Nanobody variants against an LpdD-like protein from Lactobacillaceae

The target is an LpdD-like chaperone-like domain-containing protein from Lactobacillaceae, and the sequence used here may be a single domain of it.

Target sequence: MHVKTLASTEQTVQFAVTETDYTMHLKLERQTSDLLIQIIGGDVPHYGVITTVDKTGKALTTALPSRPGHVHQEKVLIDQVLKTVKPLITNNAVLVSGMHVNEITPAQMRAAMPMAHELGVALAKWLKAHPDQTQVVTYAK

The binder is a nanobody (VHH) with this starting sequence: QVQLQESGGGLVQPGGSLRLSCAASGFTISDYTMNWVRQAPGEGREWVSSIFWYGDLTYYADSVKGRFTIARDNVKNTLYLLMDSLKSDDTAVYYCARADGFAYEDLEAMDSWGQGTQVTVSS

In silico complex, binder last:
């Protein structure tokens, strides 16, 4: 599988990977040193799970509402990306994921984790090539 | 035919350790999310731990986190649960279960179950 870079600026990048007839996207937007990372894809992209990461590496995950008796499980996609990206987070990060494939097959489901891995590797490479710039920040007393 | 067979249960003192095994046949465990689920006397089934088919991602119930370790051996097609610092509250029948997809904690998503192995923690 091969990751495509769809767009890149100094503070943003978008990647896509396609396998077994569906596509997963990773979008990064950086505010100074804070990261917003979206991992979305399939036939009906949505938001199912959010994870916050602070500068110490502490992560907290919240599942967004789902149909009764069910919990969104996209945490595993976020965790897969974080394996390569977490050491490169220098301040706050927000990761959100949601992926729905209509009538998902076992092969499509098994491909999702390698796809998330490759997106994480691509983002880690991009972050190393685009390091944070130090900014002088002055706060009111 | 999908089959799961647990072993390694027994009687152990509080603070002791056990290793549970789950031999799988009829499928390759590295293609599925594999789970441990337990049922204490008079209680419903409680999810314990999961290991995902890719990237060695593992998840644990809060009640066992830091004491239990889920692992697999893809050559032997066998799932393990290493249990340390056992407490009386850990007394239960332990089941190995297969799930397809991302589902963990969700017992209804588990499509194949073993017969279970008894773990008894008592002084």

The site is a helical surface drawn from two stretches of the target, H72 to K83 and P106 to H117. It mixes nonpolar residues such as V76, L77, M113 and P114 with polar and charged ones such as Q73, D79, Q80, K83 and R110. Numbering runs sequentially along each chain and follows no antibody scheme.

All structures and rankings here are computed, and none has been checked by experiment. Each variant is built on the best design so far, the incumbent, and compared with it.

1. L57->Q puts a polar amide in place of a leucine in the binder's CDR2. The starting design cannot be placed reliably on the target, so the leucine's partners are unknown. The variant ranks lower and is set aside. Its own placement is also uncertain, which leaves no contacts to explain the difference.

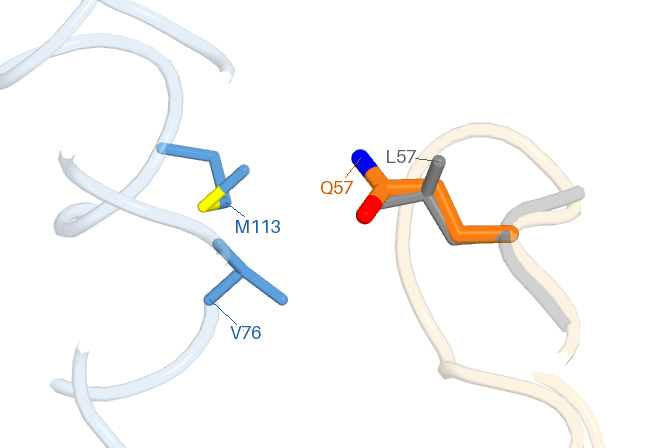
L57->Q near target V76 and M113, with the old binder laid onto the new pose; the old side chain is gray, the new one orange and the target's residues blue. These views use one predicted model apiece and draw its polar contacts as dashes; the text follows the consensus of the predictions, so the two can differ.

2. Y54->I and Y59->W exchange two CDR2 tyrosines, neither with known contacts, for a branched aliphatic group and a larger ring. Predicted affinity decreases, and the start remains the incumbent. No dependable binding mode emerges, and the effects of the two mutations cannot be separated.

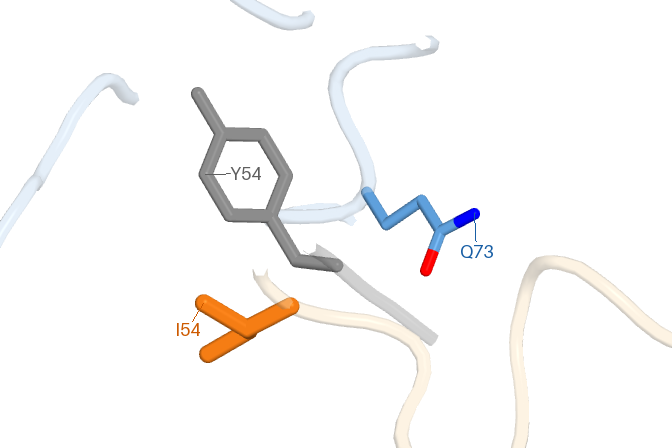
Y54->I and target Q73, with the old binder superimposed on the new pose.

3. Y54->V changes the first of those tyrosines alone, again with no trustworthy picture of what it touches. This variant ranks below the start. The valine cannot be located with confidence either, but the result suggests that a small hydrophobic group is a poor substitute for the phenol ring.

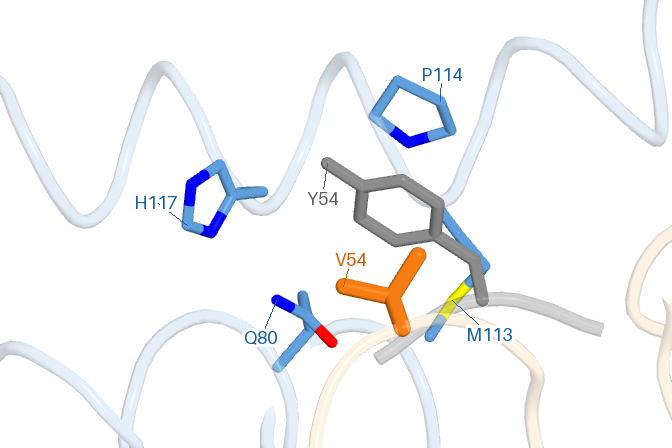
Y54->V with target Q80, M113, P114 and H117.

4. Y54->G and G55->P remove one side chain and constrain the neighboring backbone, at positions whose contacts are undefined. Predicted affinity falls, so neither is kept. The complex remains unresolved. Losing the ring could be responsible, as could a proline that alters the CDR2 turn.

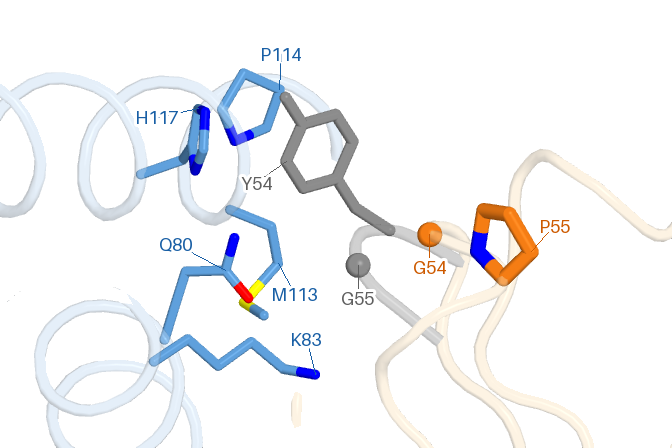
Y54->G and G55->P with target Q80, K83, M113, P114 and H117.

5. Y59->F removes only the hydroxyl from a tyrosine with no assignable partner in the start. The result ranks lower. There is no reliable geometry to interpret, although so small a change suggests that the hydroxyl itself contributes.

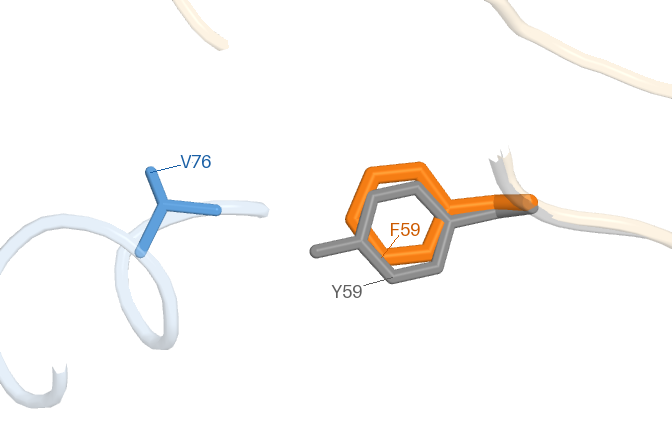
Y59->F and target V76, with the old binder laid onto the new pose.

6. Y59->M replaces the same tyrosine, its surroundings still unknown, with a flexible thioether chain. Predicted affinity decreases and the incumbent stands. The model offers no firm contacts, but methionine, like phenylalanine, cannot donate a side-chain hydrogen bond.

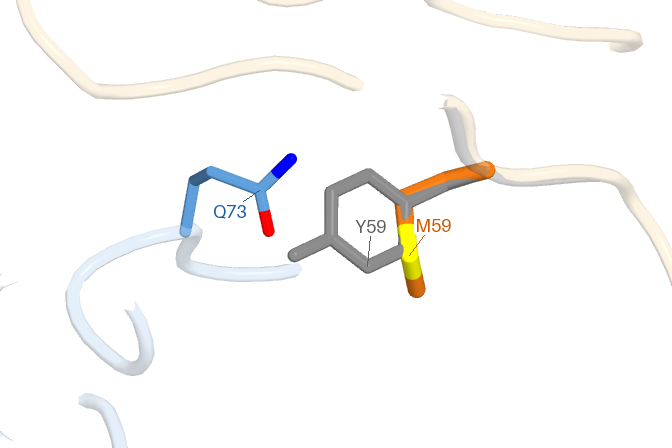
Y59->M and target Q73, with the old binder superimposed on the new pose.

7. F52->I trades a CDR2 aromatic ring, whose contacts cannot be assigned, for a smaller branched side chain. The variant ranks higher and becomes the incumbent. The nanobody now adopts a well-defined pose, with I52 resting against target V76. A plausible reading is that isoleucine fits against the helix where phenylalanine is too bulky, allowing the surrounding loops to settle onto the site.

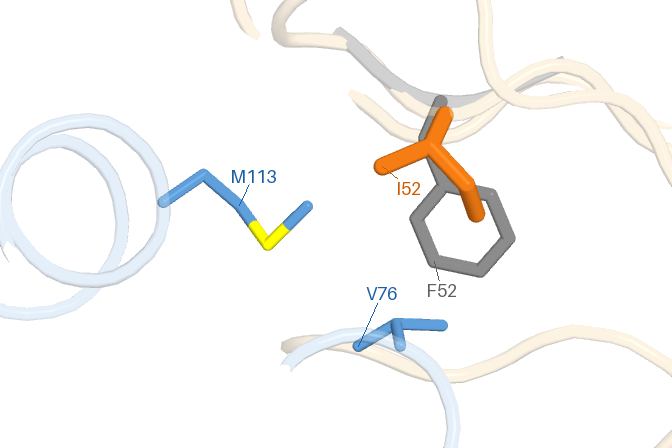
F52->I with target V76 and M113.

8. F102->Y and E108->L both lie in CDR3. In the incumbent, F102 lies against target Q73, V76 and A112, while E108 has no persistent partner on the target. Predicted affinity is essentially unchanged, and the pair is not carried forward. Y102 keeps the old contacts and adds target L77 and M113, while L108 stays out of steady contact. Elsewhere, binder D31 gains a backbone hydrogen bond to target R110. Position 102 appears to accept either ring, at least in this combination, but the extra contacts bring no net benefit.

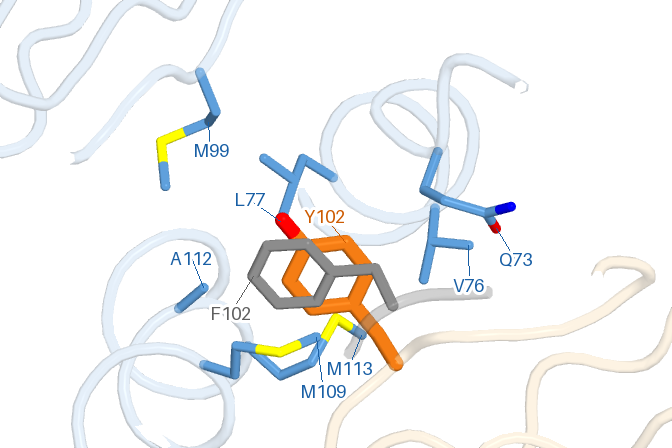
F102->Y with target Q73, V76, L77, M99, M109, A112 and M113.

9. I52->W and F102->V enlarge the residue that sits on target V76 and shrink the one that covers Q73, V76 and A112. Predicted affinity drops sharply, and the variant has no well-defined pose. Tryptophan may restore the crowding suspected for phenylalanine at position 52, and valine may be too short to fill the space of F102. Either mutation or both could account for the loss.

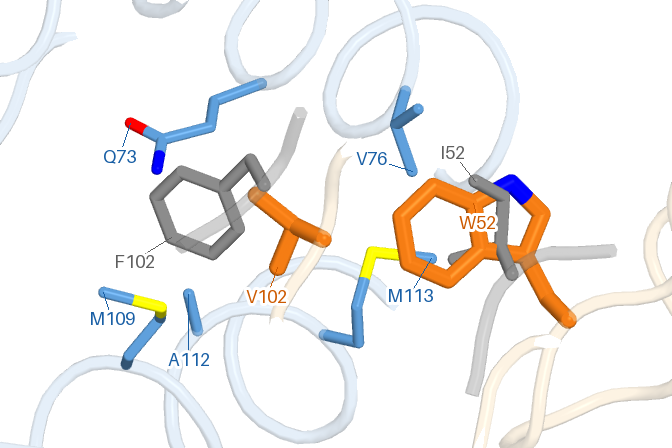
F102->V and I52->W with target Q73, V76, M109, A112 and M113.

10. Y59->T alters a tyrosine that, in the incumbent, leans on target V76 and D79 and hydrogen-bonds to D79. The variant ranks far lower and can no longer be placed with confidence. Threonine has a hydroxyl, but carries it close to the backbone. The position probably needs the ring both to cover V76 and to deliver that hydroxyl to the carboxylate.

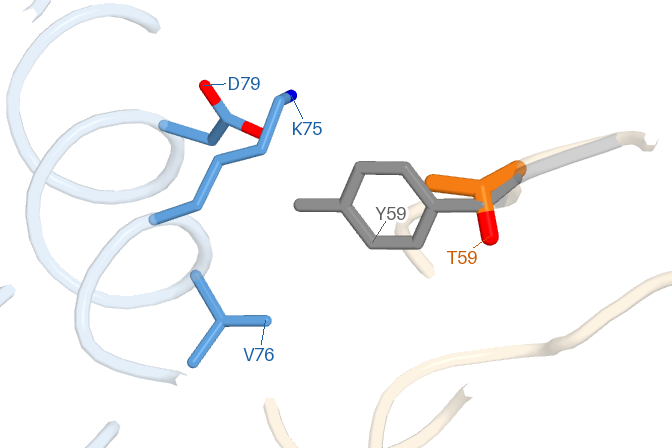
Y59->T with target K75, V76 and D79, the variant laid onto the earlier design's pose.

11. Y54->T and Y59->A remove two rings at once. Y54 lies across target Q80, M113, P114 and H117, and Y59 engages V76 and D79. A large decrease in predicted affinity follows, and the binding mode becomes uncertain. The loss cannot be divided between the mutations, though it agrees with the earlier single replacements of each tyrosine.

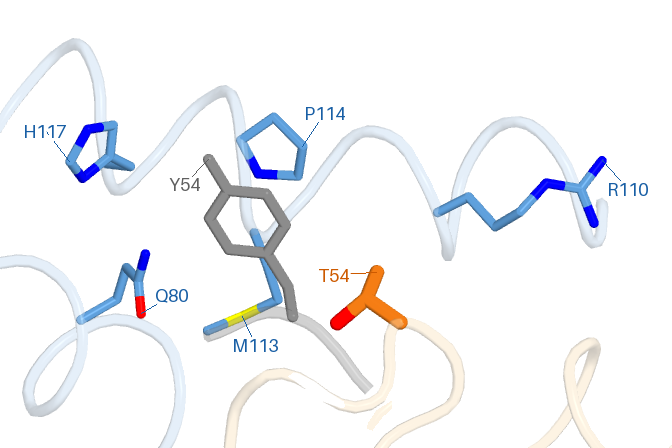
Y54->T with target Q80, R110, M113, P114 and H117.

12. D56->T neutralizes a CDR2 aspartate that forms a salt bridge with target K83. This variant falls far below the incumbent in rank, and its contacts cannot be read reliably. Loss of the charge pair is the simplest explanation, although a beta-branched residue might also distort the turn.

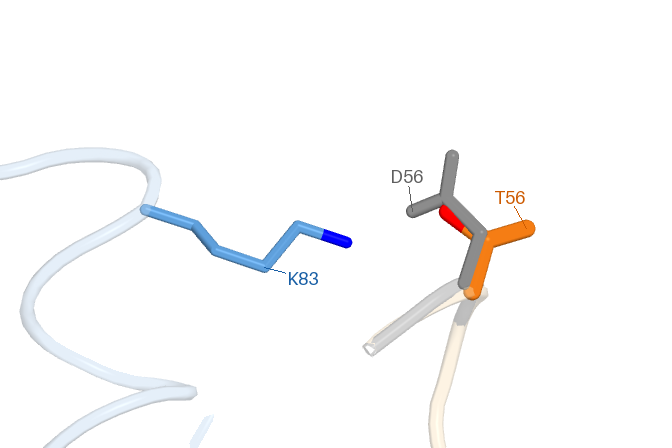
D56->T and target K83, with the variant superimposed on the earlier design's pose.

13. L57->E introduces a carboxylate where leucine rests against target D79 and K83. Predicted affinity decreases steeply, and no clear pose survives. Glutamate could in principle pair with K83, but it would also approach the negative charge of D79. Since neutral glutamine also ranks lower in the starting background, the loss of leucine's nonpolar surface may matter in addition to any repulsion.

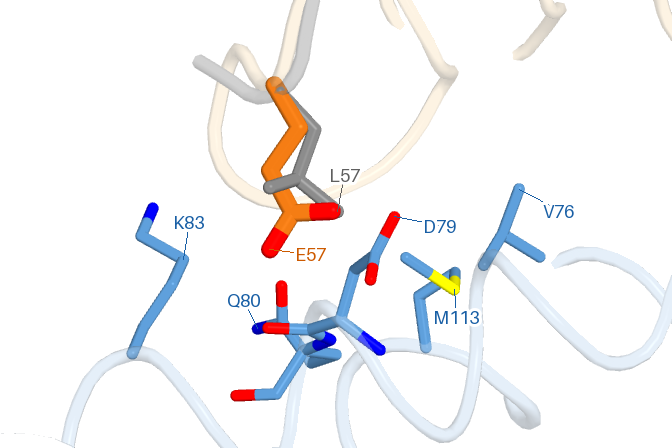
L57->E with target V76, D79, Q80, K83 and M113, the variant laid onto the earlier design's pose.

14. W53->Y substitutes a phenol for the CDR2 indole that contacts target R110, M113 and P114. Predicted affinity increases greatly, and the mutation joins F52->I in a new incumbent. Y53 still lies against R110 and M113, gives up P114, and hydrogen-bonds to the target backbone at M109 and M113. CDR3 also gains contacts with target H72, through packing by Y104 and a hydrogen bond from E105. The slimmer ring probably brings its hydroxyl within reach of the main chain and may let the whole nanobody seat more closely.

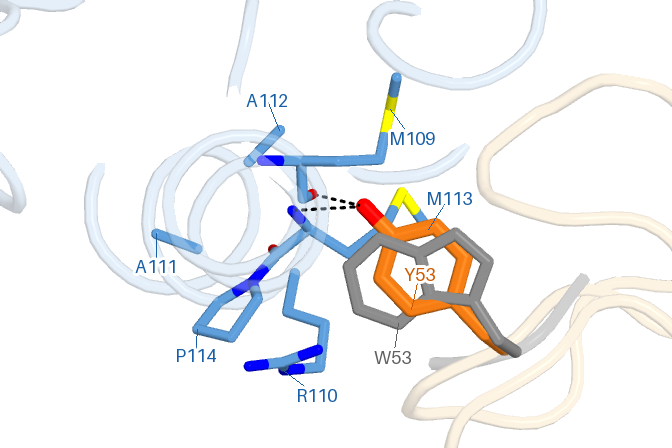
W53->Y with target M109, R110, A111, A112, M113 and P114.

15. Y59->F is now made in this new background, where the tyrosine still touches target V76 and D79 and hydrogen-bonds to the latter. The variant ranks far lower, so Y59 stays. Although the ring is retained, the pose becomes unreliable. Only the hydroxyl has been removed, which points to its bond with D79 as an important anchor and fits every other replacement tried at this position.

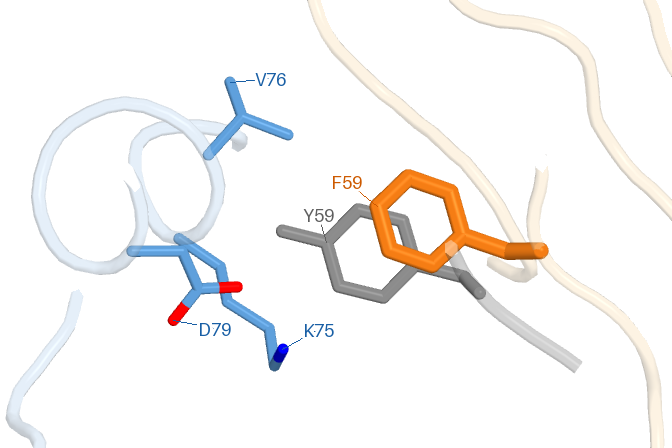
Y59->F with target K75, V76 and D79.

16. I29->F in CDR1 and G55->T in CDR2 change two residues that make no lasting contact with the target. The variant ranks higher, and both mutations are kept. T55 hydrogen-bonds to target Q80 and rests against M113, whereas F29 still has no steady partner. Threonine's hydroxyl and methyl groups suit a spot between an amide and a methionine. That offers a possible explanation, but neither mutation is tested alone, and F29 could act indirectly by shaping CDR1.

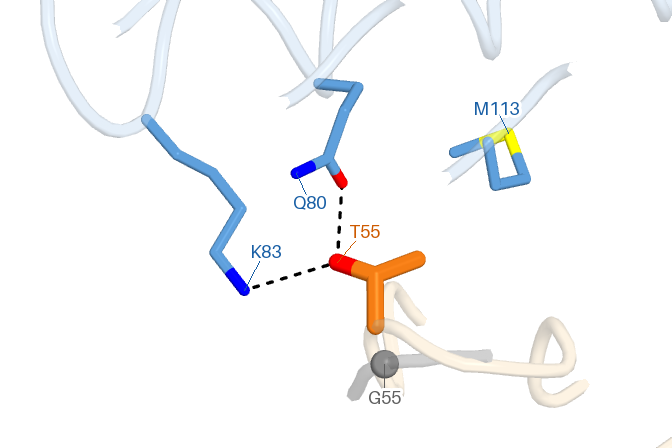
G55->T with target Q80, K83 and M113.

The best design overall is variant 16, which carries I29->F, F52->I, W53->Y and G55->T. It ranks far above the start and has a confidently predicted interface.

Its sequence is: QVQLQESGGGLVQPGGSLRLSCAASGFTFSDYTMNWVRQAPGEGREWVSSIIYYTDLTYYADSVKGRFTIARDNVKNTLYLLMDSLKSDDTAVYYCARADGFAYEDLEAMDSWGQGTQVTVSS

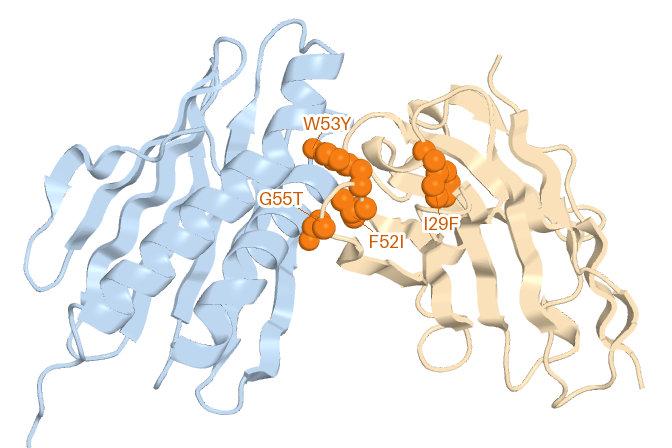
The whole final complex, with the target in pale blue, the binder in pale orange and the side chains that differ from the start as orange spheres.

The predictions favor a binder that covers target V76 and M113 with well-fitted nonpolar groups and surrounds them with hydrogen bonds. CDR2 carries much of this interface. Position 52 favors a compact aliphatic residue, with isoleucine touching both V76 and M113 in the final model. Position 53 favors tyrosine over tryptophan, and there it bonds to the target backbone at M109, R110 and M113. Tyrosine is also preferred at 54, over target M113, P114 and H117, and at 59, where it reaches D79. Leucine suits position 57, against D79, Q80 and K83. Threonine at 55 fits beside Q80, though its benefit is seen only together with F29. Aspartate is favored over threonine at 56, even though its salt bridge to K83 is not among the final model's contacts.

CDR3 covers the remainder of the site. An aromatic ring at 102 spans target Q73, V76, L77, A112 and M113, and binder A103 touches Q73. Binder Y104 lies along target H72, K75 and V76, and both it and E105 hydrogen-bond to H72. Positions 103 to 105 are never varied, so their roles rest on the modelled contacts alone.

The predictions argue against bulky aromatics at 52, small or aliphatic replacements at 54, polar or acidic residues at 57, and any change at 59 that gives up either the ring or its hydroxyl.